Scientist: The target is a Bradyrhizobium protein annotated as containing a putative zinc finger/thioredoxin domain. Its site consists mainly of strands, with nearby loops and a little helix, and the binder is a nanobody.

Target sequence: MSFVQIQCTRCKTMFRDRAGRLQDGYSRQCPCCEVVLFFADDAQHPFIKRAMQSARQARREQREAEAIRIAAPAEPRVAPRSRSSSTGRSRVLGRSE

Starting nanobody: QVQLVESGGGLVQAGGSLRLSCAVSGRTSSILAYGWFRQAPGKEREFVAGIIVRGDPRYVADSAKGRFTISRDNAKNSVYLQMDSLKPEDTALYYCAALRPRYAFSFSDESDYDYWGQGTQVTVSS

How do they meet?

Colleague: Every structure and outcome here is predicted, and none comes from measurement. Numbering each chain sequentially, the binder's CDR3 loop pairs with a target strand through backbone hydrogen bonds, from Tyr103 to target Phe38 and from Phe105 to target Val36. Binder Leu32 and Pro101 also rest against that Phe38, and binder Phe107 against that Val36. In CDR2, Arg54 reaches target Asp24 and Gly25.

Scientist: What happens with serine in place of the binder's Phe107?

Colleague: That design ranks far lower than the start. The ring covers target Val36, and with serine no reliable complex is predicted. A small polar group probably cannot shield that hydrophobic spot.

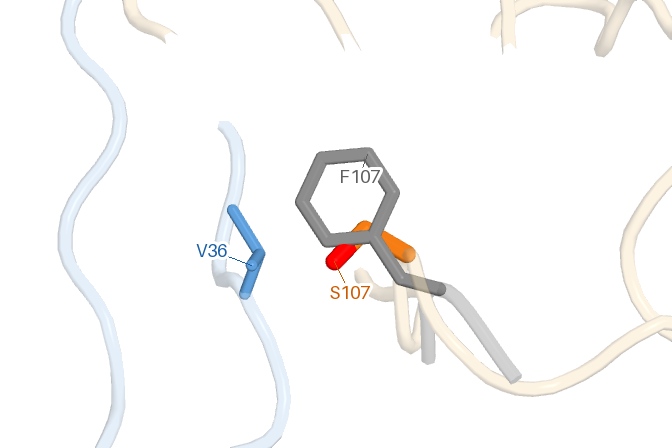
Serine in place of Phe107 near target Val36, with the old side chain gray, the new one orange and target residues blue. Only one of the repeated predictions is pictured each time, with dashes for its possible hydrogen bonds; the discussion ignores those that don't recur across predictions.

Scientist: And isoleucine in place of Pro57, in CDR2?

Colleague: It ranks higher. Proline has no consistent contact, whereas isoleucine lies against target Ser27 and Arg28, apparently extending the interface onto another strand. This becomes the best design so far, and Ile57 is carried forward.

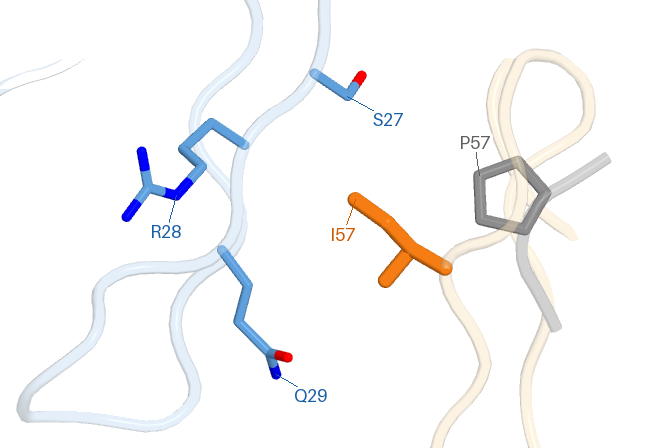
Isoleucine in place of Pro57, with target Ser27, Arg28 and Gln29.

Scientist: What about methionine in place of Arg102 together with lysine in place of Tyr103?

Colleague: The pair is predicted to be very damaging. Arg102 only grazes target Phe38, but Tyr103 sits against target Thr9 and His45 besides making its backbone bond. With both mutated, the binder has no dependable placement. Losing the ring is a plausible cause, though this design cannot separate the two mutations.

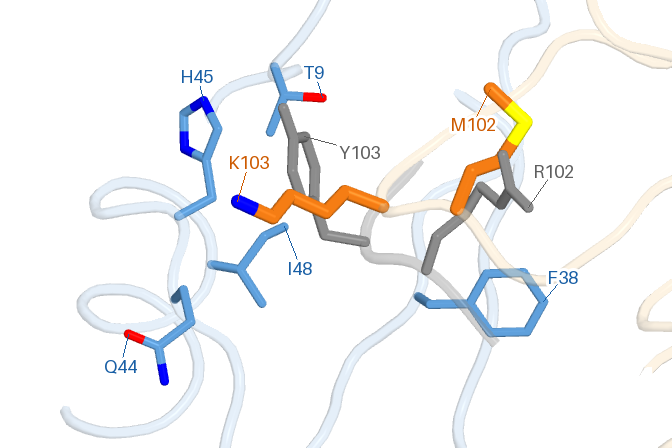
Methionine in place of Arg102 and lysine in place of Tyr103, with target Thr9, Phe38 and His45.

Scientist: How does glycine in place of Ser106 fare?

Colleague: It ranks lower than the best design so far. There, this CDR3 serine touches and hydrogen-bonds to target Glu34, while glycine merely brushes target Arg10 and Val35. Binder Ser108 also loses its bond to Glu34, and Pro101 leaves target Phe38. Removing the hydroxyl and adding flexibility may loosen the whole loop.

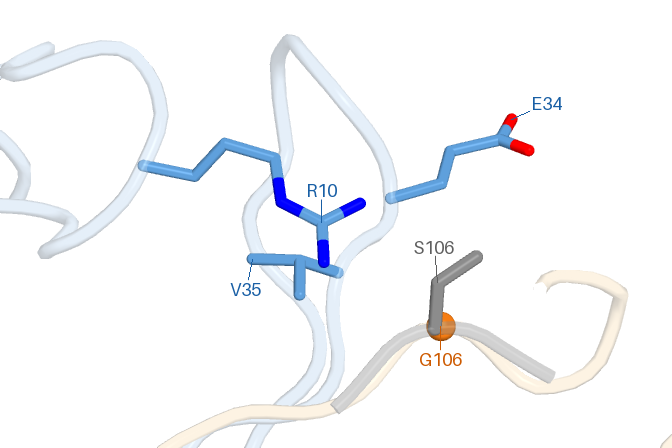
Glycine in place of Ser106, with target Arg10, Glu34 and Val35.

Scientist: Staying in CDR3, what about aspartate in place of Pro101?

Colleague: That is computed to be highly unfavorable. Proline's ring leans on target Phe38, and aspartate yields no trustworthy complex. It likely both frees the backbone and puts a charge against a nonpolar surface.

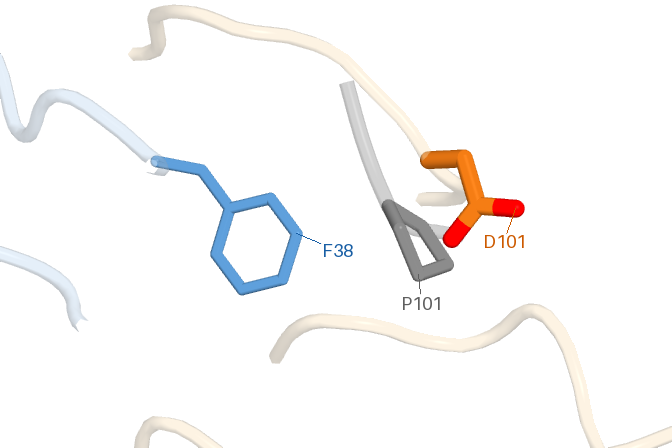
Aspartate in place of Pro101, with target Phe38.

Scientist: And valine in place of Phe107?

Colleague: The design ranks far lower. Valine hardly reaches target Val36, and binder Ser106 and Ser108 both lose their hydrogen bonds to target Glu34. Being hydrophobic seems insufficient here, since the ring's reach may also position its neighbors.

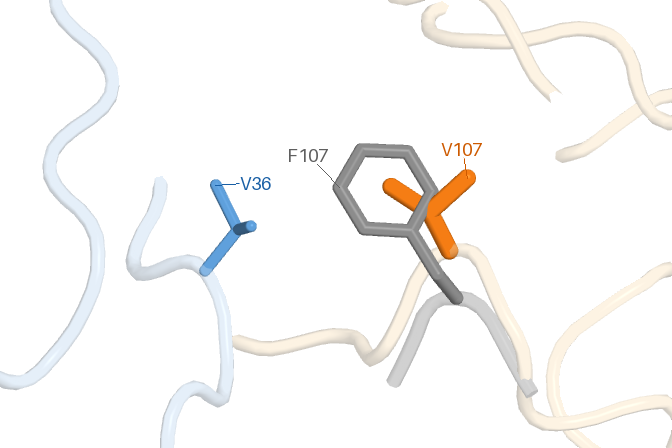
Valine in place of Phe107, with target Val36.

Scientist: In CDR1, what does valine in place of Leu32 do?

Colleague: It is predicted to be severely damaging. Leucine meets target Phe38, but valine, a carbon shorter, makes no lasting contact, and binder Pro101 comes off that ring too. Binder Arg54 gains a salt bridge to target Asp24, which evidently does not compensate.

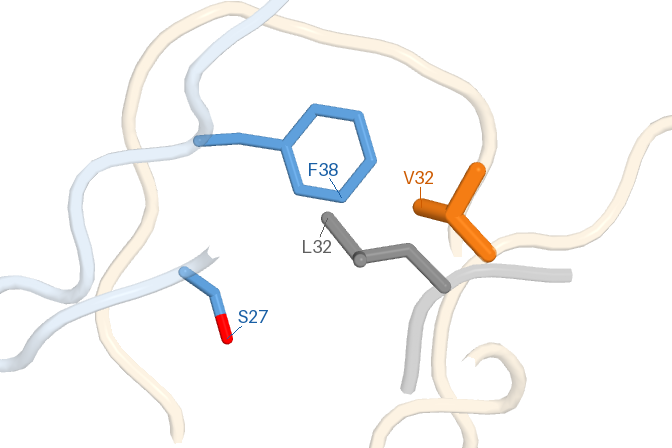
Valine in place of Leu32, with target Ser27 and Phe38.

Scientist: Suppose CDR3 has isoleucine in place of Ala104 and leucine in place of Ser108.

Colleague: Together they rank far lower. Ala104 lightly touches target Thr9, Val35, Val36 and Leu37, and Ser108 bonds to target Glu34. No credible arrangement emerges for the mutant. Isoleucine may fit poorly beside the strand, and leucine's side chain cannot hydrogen-bond, so either or both could be responsible.

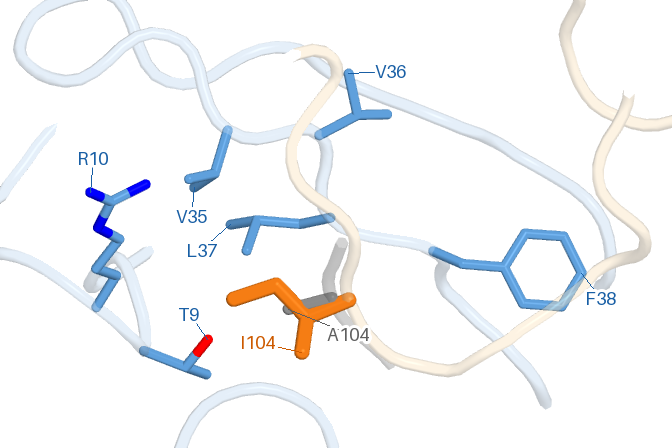
Isoleucine in place of Ala104, with target Thr9, Arg10 and Val35 through Phe38.

Scientist: What about serine in place of Leu32?

Colleague: This mutation is computed to be strongly unfavorable. Serine only skims target Phe38, and the bonds from binder Ser106 and Ser108 to target Glu34 disappear. Taken with valine, this suggests the position needs leucine's nonpolar reach.

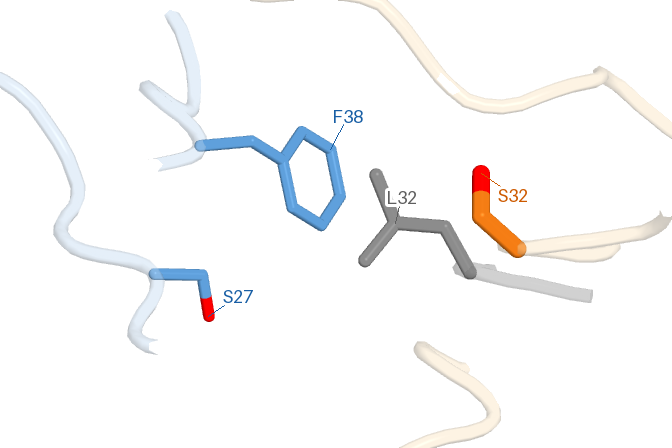
Serine in place of Leu32, with target Ser27 and Phe38.

Scientist: And threonine in place of Ala104, alone?

Colleague: It ranks far lower. Alanine's light contacts with target Thr9 and the strand give way to an uncertain placement of the binder. Threonine, like isoleucine, branches right next to the backbone, and that shape may disturb the strand pairing on either side.

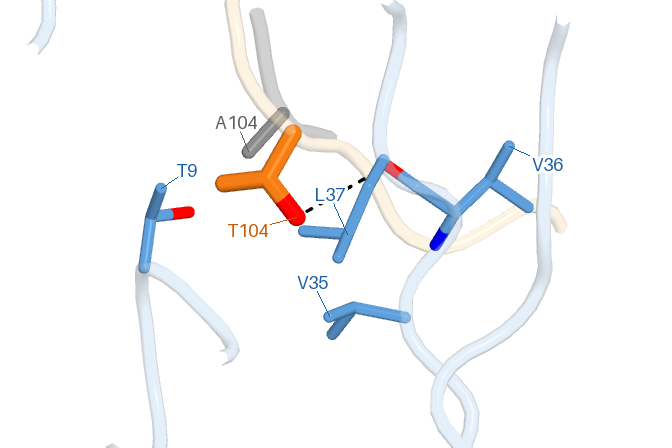
Threonine in place of Ala104, with target Thr9, Val35, Val36 and Leu37.

Scientist: How about tyrosine in place of Phe107?

Colleague: The added hydroxyl is predicted to be very damaging. Phenylalanine sits firmly on target Val36, whereas tyrosine makes only glancing contact with it and with target Gln29 and Glu34. Binder Ser106 also loses its hold on that glutamate. Perhaps accommodating a polar tip displaces the ring.

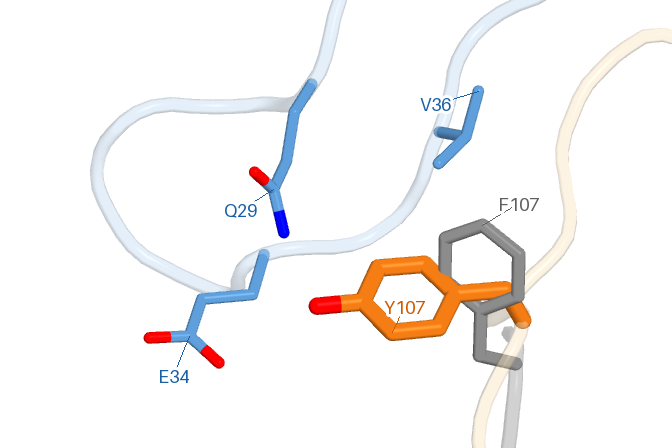
Tyrosine in place of Phe107, with target Gln29, Glu34 and Val36.

Scientist: What comes of tryptophan in place of Tyr103?

Colleague: That design ranks far lower. The backbone bond to target Phe38 and the contact with target His45 survive, but the contact with target Thr9 goes. The larger ring presumably cannot fit against both loop residues at once.

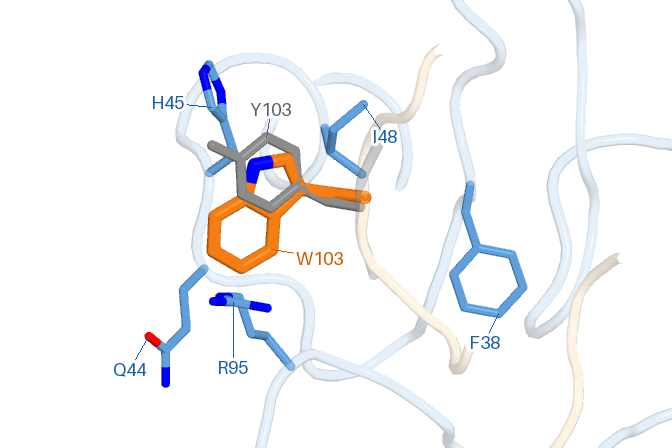
Tryptophan in place of Tyr103, with the old binder laid onto the new pose, near target Phe38, Gln44, His45 and Ile48.

Scientist: And glutamine in place of Arg102?

Colleague: It is computed to be unfavorable. Either side chain scarcely touches target Phe38, although binder Ser106 now sits less snugly against target Glu34. A positive charge is removed, but the contacts do not clearly explain the result.

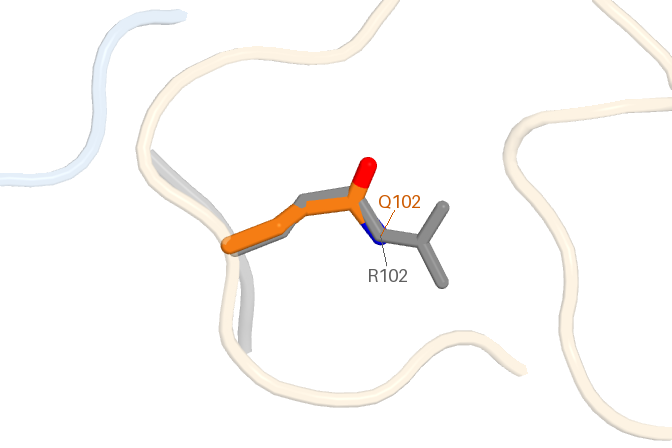
Glutamine in place of Arg102, with no target residue close enough to be drawn.

Scientist: What about isoleucine in place of Tyr103?

Colleague: It ranks far lower. Like tryptophan, isoleucine keeps the backbone bond to target Phe38 and touches target His45, yet misses target Thr9. Backbone pairing therefore seems insufficient without tyrosine's particular fit.

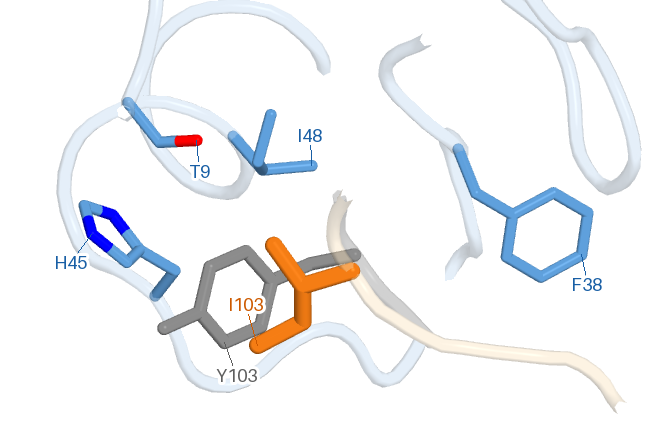
Isoleucine in place of Tyr103, with target Thr9, Phe38, His45 and Ile48.

Scientist: How does glutamate in place of Ala104 fare?

Colleague: It is predicted to be advantageous. Where alanine makes only faint contacts, glutamate hydrogen-bonds to target Thr9 and to the backbone of target Arg10, lies along that arginine and forms a salt bridge with it. Size alone, then, is unlikely to be the difficulty for threonine. Glutamate is slender near the backbone, which probably lets it clear the strand and carry its negative charge to a complementary loop. Glu104 joins Ile57 in the best design so far.

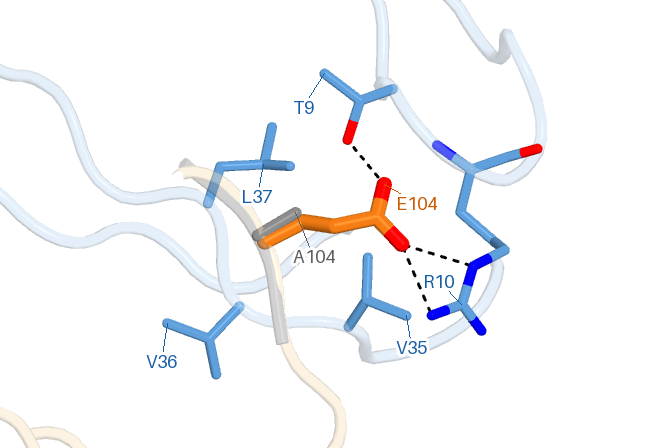
Glutamate in place of Ala104, with target Thr9, Arg10 and Val35 through Leu37.

Scientist: In CDR2, what about phenylalanine in place of Ile52 with proline in place of Gly55?

Colleague: The combination is computed to be highly unfavorable. Phenylalanine contacts target Ser27 as isoleucine does, and proline brushes it where glycine has no regular contact. However, binder Ile57 loses that serine, and Arg54 slips off target Gly25. Extra bulk, a stiffer backbone or both may reshape the loop.

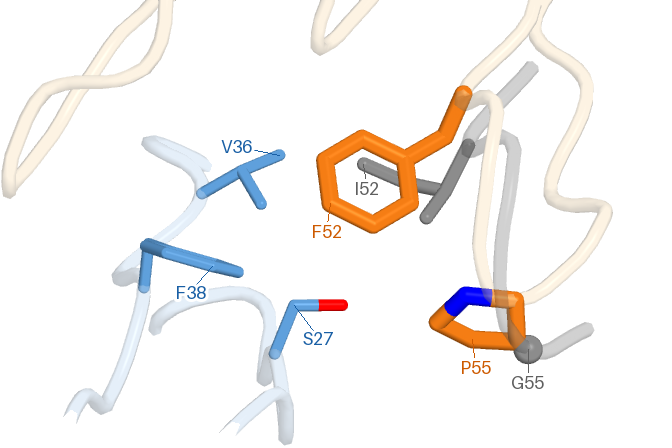
Phenylalanine in place of Ile52 and proline in place of Gly55, with target Ser27, Val36 and Phe38.

Scientist: And alanine in place of Val53 with glutamate in place of Arg58?

Colleague: This design ranks higher. Neither CDR2 position makes a consistent target contact before or after, so the effect looks indirect. Binder Ile57 now also reaches target Val36, while Arg54 no longer rests on target Gly25. The loop may settle differently, but neither mutation can be credited alone. Both are kept in the best design so far.

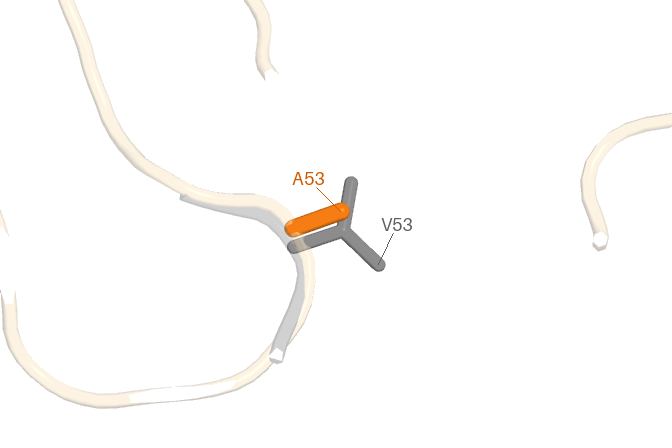
Alanine in place of Val53, with no target residue close enough to be drawn.

Scientist: What happens with valine in place of Phe105?

Colleague: It is predicted to be severely damaging. The backbone bond to target Val36 remains, but the side chain's contact shifts from there to target Phe38. Binder Ile52 also loses target Ser27, and Pro101 loses target Phe38. The ring probably fills space that keeps both CDR2 and CDR3 seated.

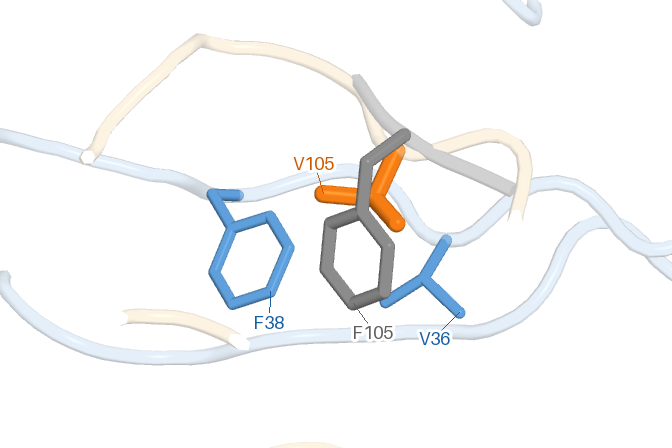
Valine in place of Phe105, with target Val36 and Phe38.

Scientist: Which design is best overall?

Colleague: The one carrying Ala53, Ile57, Glu58 and Glu104. It ranks far higher than the start, and its interface is predicted with confidence.

Final nanobody: QVQLVESGGGLVQAGGSLRLSCAVSGRTSSILAYGWFRQAPGKEREFVAGIIARGDIEYVADSAKGRFTISRDNAKNSVYLQMDSLKPEDTALYYCAALRPRYEFSFSDESDYDYWGQGTQVTVSS

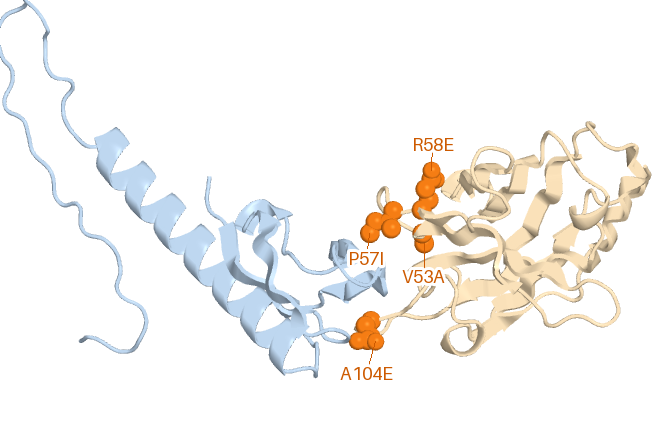
The whole final complex, with the target pale blue, the binder pale orange and side chains that differ from the start as orange spheres.

Scientist: So what does this target want from a binder?

Colleague: The predictions favor a CDR3 backbone paired with the target strand at Val36 and Phe38, with closely fitting nonpolar groups covering both. Binder Phe105, Phe107 and Ile57 serve the valine, and Leu32 and Pro101 the phenylalanine. Binder Ile52 and Ile57 extend the packing to target Ser27.

Around that core, they favor tyrosine at 103 against target Thr9 and His45, glutamate at 104 facing target Arg10, and arginine over glutamine at 102. Serine is preferred to glycine at 106, although in the final design it is binder Tyr59 that hydrogen-bonds to target Glu34.

They argue against smaller side chains at binder positions 32, 105 and 107, a hydroxyl on the ring at 107, aspartate at 101, branching next to the backbone at 104, and combining phenylalanine at 52 with proline at 55. Even swapping tyrosine for tryptophan at 103 is computed to be very unfavorable, so shape appears to matter as much as chemical class.